The target is a NUDIX hydrolase from Bacillaceae, or possibly one domain of it, and the binder is a helical minibinder of 75 residues.

Target sequence: MLTERGKVWLAAAGIVESEGKYLVVKKKYGGLKGQWSFPAGFVDAGETVDEAAVREVFEETGIIAETVGIAGIRTGVITNDISDNLIVFHMRKVGGTLASEATEIEESSFRTKQELLTDPGTSSMIPPFLNGLEKFMTEMNPGAQFGYTSYKLLSNQSND

Starting binder: MTEEEIAEIARRYAYEGELDEEEVRAMSADDQSLLVRLMIEAQEEVTKGDYDDIQSAYLAAQRVAPEQLREYLRR

The target's site includes a strand surface bearing W9, A11, F42, R74, I78, D84 and L86, flanked by lysine K27 and the loop from Y29 to K33. Binder helix 4 lies against the strands, helices 1 and 3 meet that loop, and helix 5 reaches target T79 to I82. All structures and binding outcomes here are computed predictions, not assay results.

Each variant is made from the running best and compared with it. Substitutions are always in the binder.

## Variant 1: positions 41, 48 and 70

With E to T at position 41, K to A at 48 and R to E at 70, predicted affinity is about the same. The first two positions contribute little contact before or after. Position 70 loosens its packing against target T79, at no apparent cost. The starting design remains the running best.

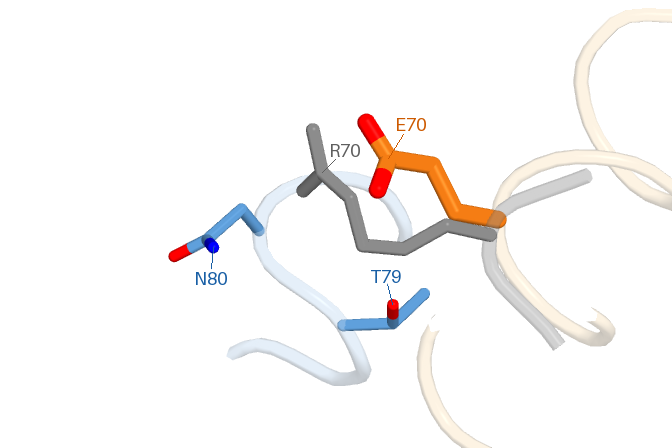
R to E at position 70 near target T79 and N80, with the old side chain gray, the new one orange and target residues blue. In every panel, a dashed line is a polar contact in that particular model; the text goes by what most predictions agree on, which may be fewer bonds.

## Variant 2: positions 58, 72 and 74

Y to R at position 58, Y to F at 72 and R to E at 74 make predicted binding far weaker, with no reliable placement of the binder. Of these, only Y58 had steady contacts, against target W9, I78 and I82. A charge on that hydrophobic patch is the likely problem, though the substitutions are not separated.

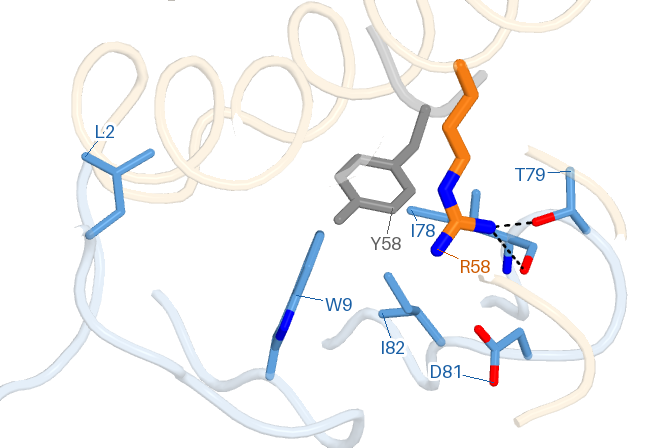
Y to R at position 58, with target W9, I78 and I82.

## Variant 3: position 52

D to E at position 52 leaves predicted affinity essentially unchanged. The longer acid keeps the salt bridge to target K27 and the packing on L32. It also hydrogen bonds to target S37, without evident benefit.

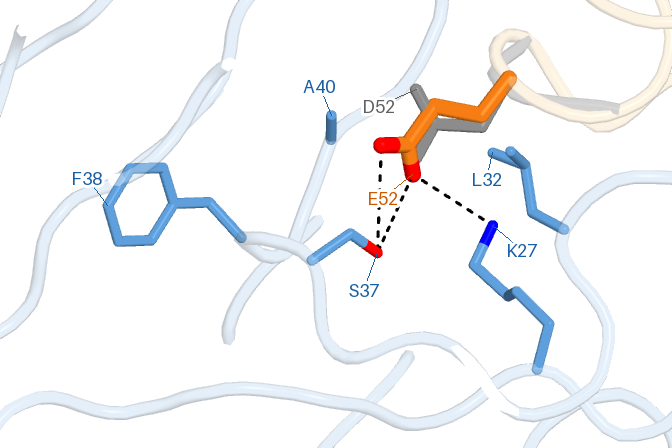
D to E at position 52, with target K27, L32 and S37.

## Variant 4: positions 15, 16 and 75

After Y to F at position 15, E to D at 16 and R to Q at 75, the design is about as likely to bind, by the model. F15 only grazes target Y29, where tyrosine packed, while D16 keeps the salt bridge to target K33. Position 75 has no lasting contact either way.

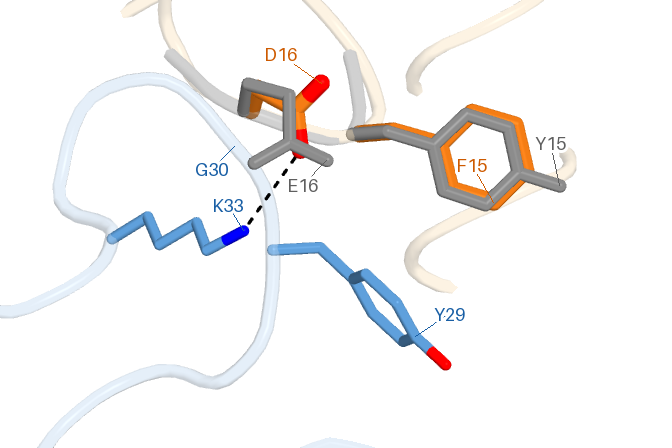
Y to F at position 15 and E to D at 16, with target Y29, G30 and K33.

## Variant 5: positions 51, 53 and 73

Combining Y to A at position 51, D to Q at 53 and L to N at 73 lowers predicted affinity. Binder Y51 filled a pocket of target A11, G41, F42 and L86 and hydrogen bonded to R74 and D84; alanine reaches only G41 and F42.

N73 trades packing on target D81 and I82 and a backbone bond to K7 for a hydrogen bond to D81. Q53 gains bonds to the backbone of the target's Y29 loop, apparently too little to offset these losses.

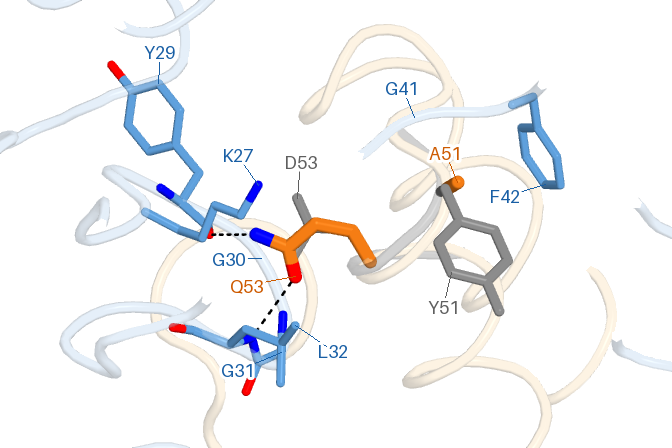
Y to A at position 51 and D to Q at 53, with target Y29 to L32, G41 and F42.

## Variant 6: position 16

On its own, E to D at position 16 makes no real difference to predicted binding. Either acid reaches target K33 from helix 1. Elsewhere, binder R70 picks up a hydrogen bond to target T79.

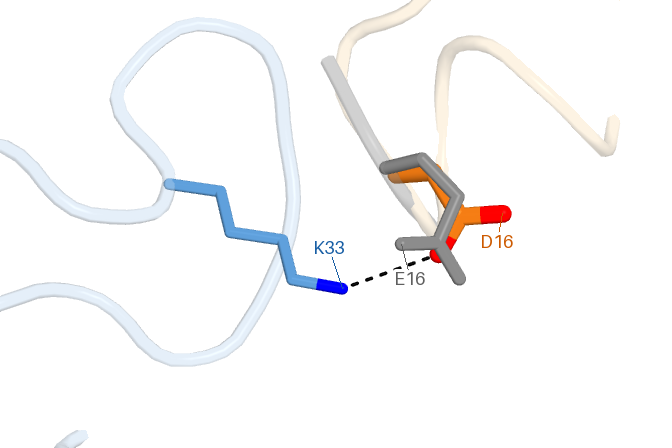
E to D at position 16, with target K33.

## Variant 7: position 51

Predicted binding is weaker with Y to F at position 51. The ring still sits against target A11, G41, F42 and L86, but the hydrogen bonds to R74 and D84 disappear. Since only the hydroxyl is removed, the pocket appears to need a polar tip as well as a ring.

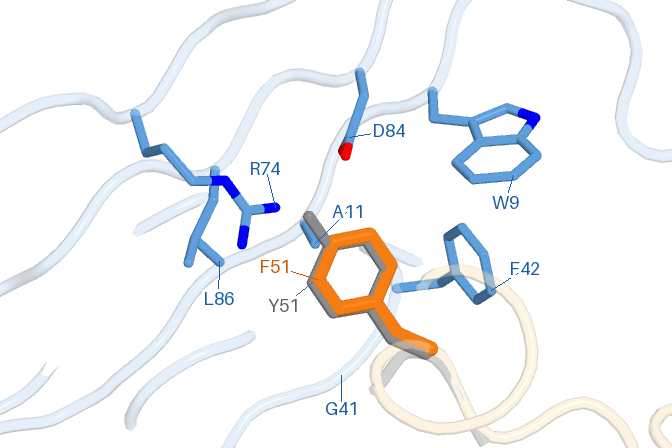
Y to F at position 51, with target A11, F42, R74, D84 and L86.

## Variant 8: positions 16, 46 and 51

E to D at position 16, V to L at 46 and Y to F at 51 give lower predicted affinity. D16 still pairs with target K33, and L46 rests on target Y29 as valine did. F51 again lacks the hydroxyl's bonds, which probably accounts for the drop, given variants 6 and 7.

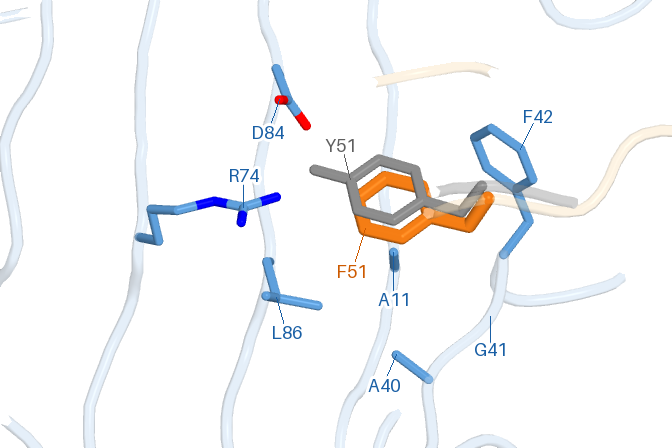
Y to F at position 51, with target G41, F42, R74 and D84.

## Variant 9: positions 51, 55 and 72

With Y to R at position 51, Q to M at 55 and Y to T at 72, the design is far less likely to bind, by the model, and finds no dependable pose. Arginine plausibly fits the tyrosine pocket badly, bringing positive charge near target R74. Binder Q55 and Y72 had little contact, but their replacements may contribute.

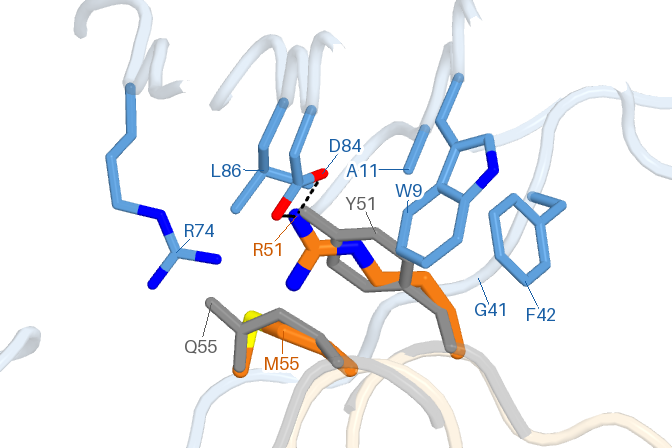
Y to R at position 51 and Q to M at 55, with target W9, F42, R74 and D84.

## Variant 10: positions 47, 55 and 62

T to K at position 47, Q to N at 55 and Q to Y at 62 weaken predicted binding and leave the pose uncertain. Binder Q62 had packed against target I78 and T79 and bonded to the T79 backbone, while T47 and Q55 only brushed the target. The contacts do not single out a cause.

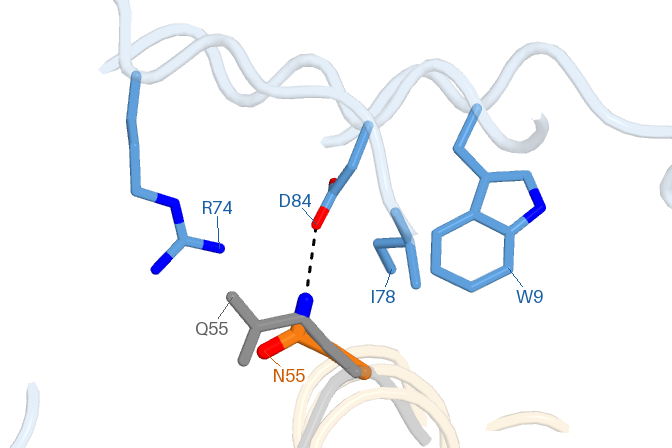
Q to N at position 55, with target W9, R74 and D84.

## Variant 11: positions 17, 41 and 58

Predicted affinity is far lower with G to E at position 17, E to I at 41 and Y to L at 58, and the binder's placement is unresolved. Leucine may cover the target's W9 patch less well than a ring. Replacing binder G17 could also strain a loop lying beside target G30 and G31.

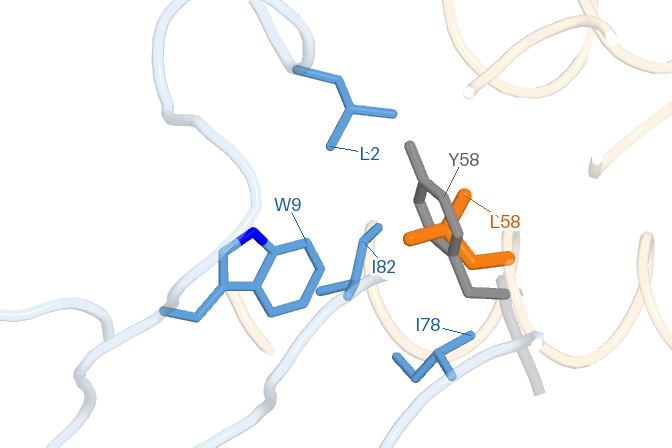
Y to L at position 58, with target W9, I78 and I82.

## Variant 12: position 44

E to K at position 44 leaves predicted binding about level. The charge reversal in helix 3 removes the salt bridge to target R5, so that pair seems dispensable, as solvent-exposed ones often are.

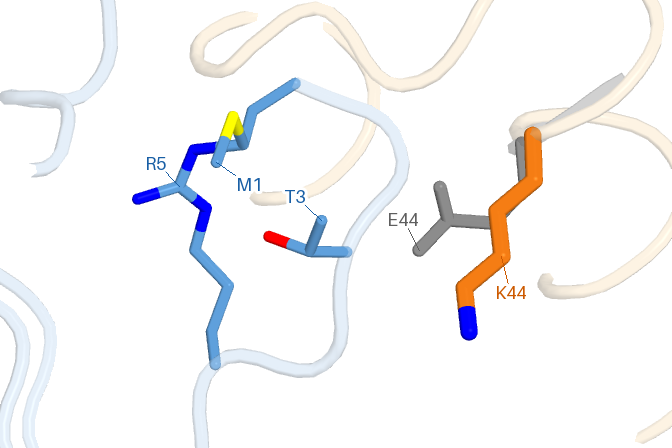
E to K at position 44, with target M1, T3 and R5.

## Variant 13: position 52

D to A at position 52 hardly changes predicted affinity. Alanine gives up the salt bridge to target K27 and most contact with L32. Neighbouring binder D53 now pairs with K27, which may cushion the loss.

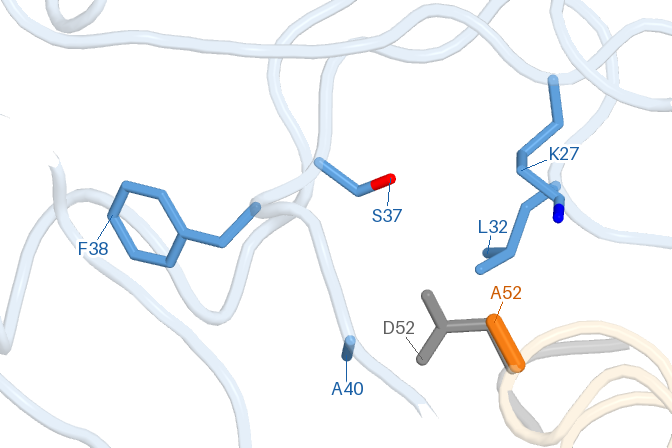
D to A at position 52, with target K27, L32 and S37.

## Variant 14: positions 55, 62 and 72

Q to I at position 55, Q to M at 62 and Y to W at 72 give much weaker predicted binding, with no trustworthy pose. Isoleucine offers nothing polar to nearby target R74 and D84, and methionine cannot replace glutamine's bond to target T79. Binder Y72 had no steady target contact, but tryptophan might disturb the binder's own packing. Any of these could matter.

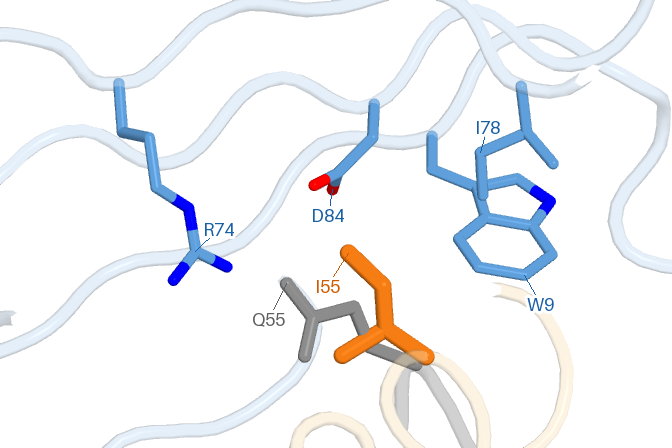
Q to I at position 55, with target W9, R74 and D84.

## Variant 15: position 55

With Q to R at position 55, predicted affinity is higher. Glutamine only skimmed target W9, R74 and D84, whereas arginine packs against R74. The charges are alike, but arginines can stack their flat ends, and nearby target D84 may ease the repulsion.

Elsewhere, binder Y15 gains a backbone bond to target G30, T47 packs on target Y29 and D52 on target K27. This becomes the running best.

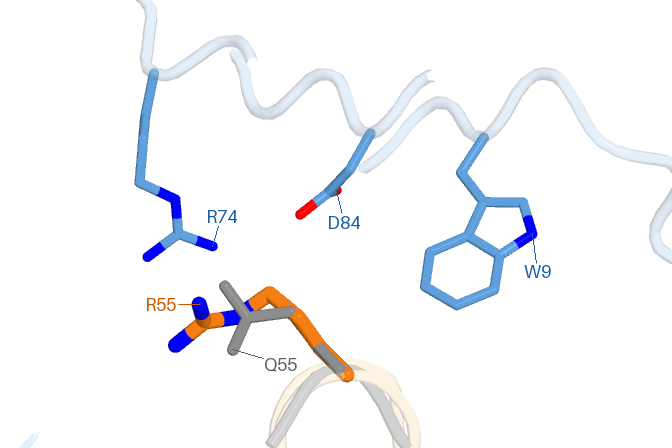
Q to R at position 55, with target W9, R74 and D84.

## Variant 16: positions 52, 59 and 62

Adding D to N at position 52, L to F at 59 and Q to E at 62 makes the design less likely to bind, by the model. N52 loses target K27, though binder D53 steps in. F59 still lies on target I78, and E62 loses its hydrogen bonds to target T79.

Binder Y15 and G17 also lose backbone bonds to target G30. The larger residue at 59 might shift the binder, but it is not tested alone. The running best is still variant 15.

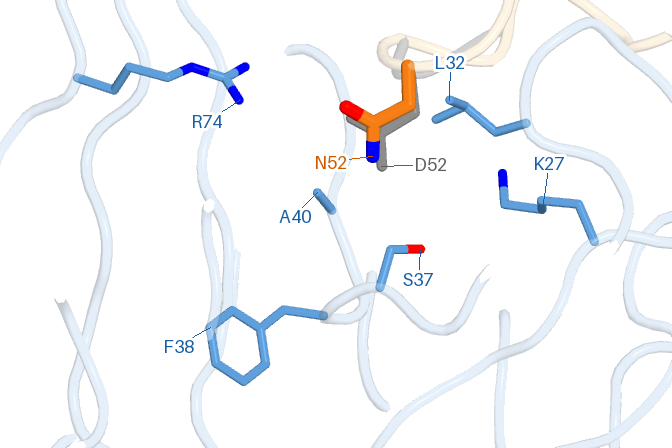
D to N at position 52, with target K27, L32 and S37.

## Variant 17: positions 47, 62 and 75

T to S at position 47, Q to E at 62 and R to Q at 75 make predicted binding stronger. S47 eases off target Y29, E62 packs against target I78 and T79 without glutamine's hydrogen bonds, and position 75 still only grazes target L2.

The contacts do not explain the gain. E62 also appears in variant 16, so no single substitution can take the credit. All three join R55 in the new running best.

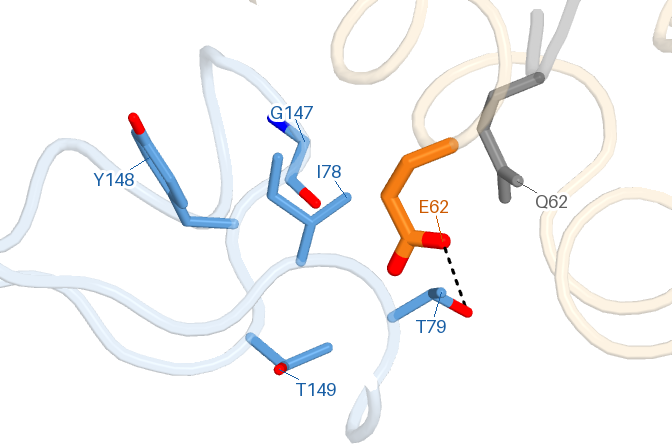
Q to E at position 62, with target I78, T79 and Y148.

## Variant 18: position 58

Y to E at position 58 gives far lower predicted affinity. Glutamate still touches target W9 and I78 but loses I82, and sets a charge against a hydrophobic surface. Together with the arginine and leucine variants, this suggests the patch needs a broad aromatic side chain.

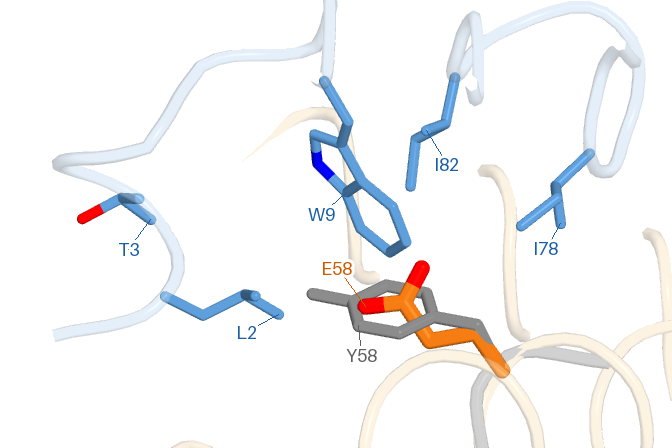
Y to E at position 58, with target W9, I78 and I82.

## Variant 19: position 43

Predicted binding is much the same after Q to M at position 43. Methionine packs against target Y29, which glutamine only brushed, while binder D52 loses its salt bridge to target K27. The substitution is not carried forward.

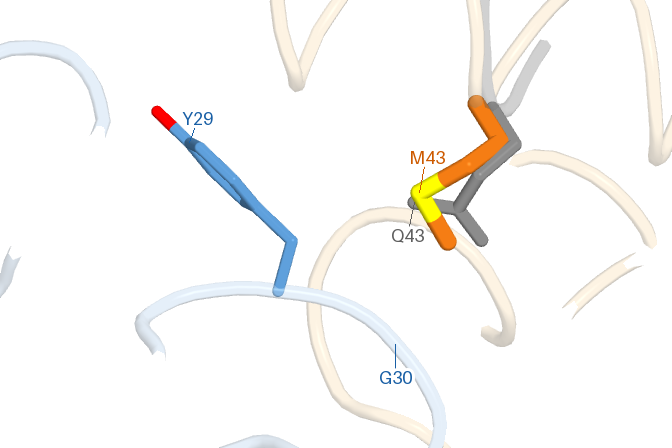
Q to M at position 43, with target Y29 and G30.

## The final design

The overall best is variant 17, which carries S47, R55, E62 and Q75 and has far stronger predicted binding than the start.

Final binder: MTEEEIAEIARRYAYEGELDEEEVRAMSADDQSLLVRLMIEAQEEVSKGDYDDIRSAYLAAERVAPEQLREYLRQ

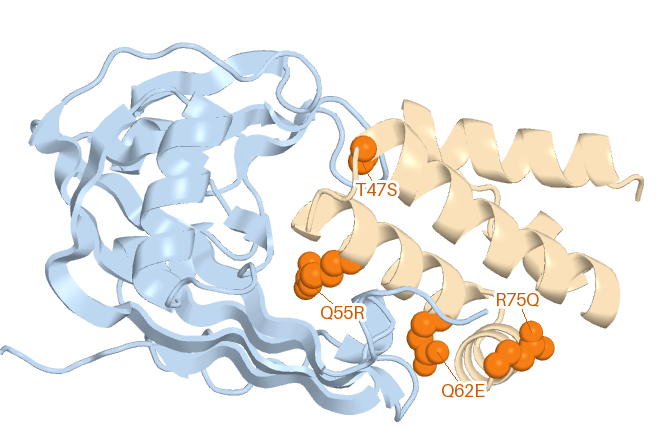
The whole final complex, with the target pale blue, the binder pale orange and side chains that differ from the start as orange spheres.

In this confidently modelled interface, binder R55 lies against target R74, forms a salt bridge with D84 and hydrogen bonds to Y148. Binder L59 packs against target I78, F146 and Y148.

The predictions favor a binder anchored by helix 4. Position 51 wants tyrosine, with its ring in the target's A11, F42 and L86 pocket and its hydroxyl bonded to R74 and D84. Position 58 does best with tyrosine over target W9, I78 and I82. Position 55 favors arginine, long enough to stack on target R74 and reach D84. Leucines at 59 and 73 and glycine at 17 are sensible to keep, although they were only changed in combinations.

The rim looks more forgiving: either acid serves at 16, the salt bridges from 44 and 52 can each go, and extra contacts from 43 or 52 bring no predicted gain. What the predictions argue against most clearly is removing the hydroxyl at 51 or putting a charge at 58.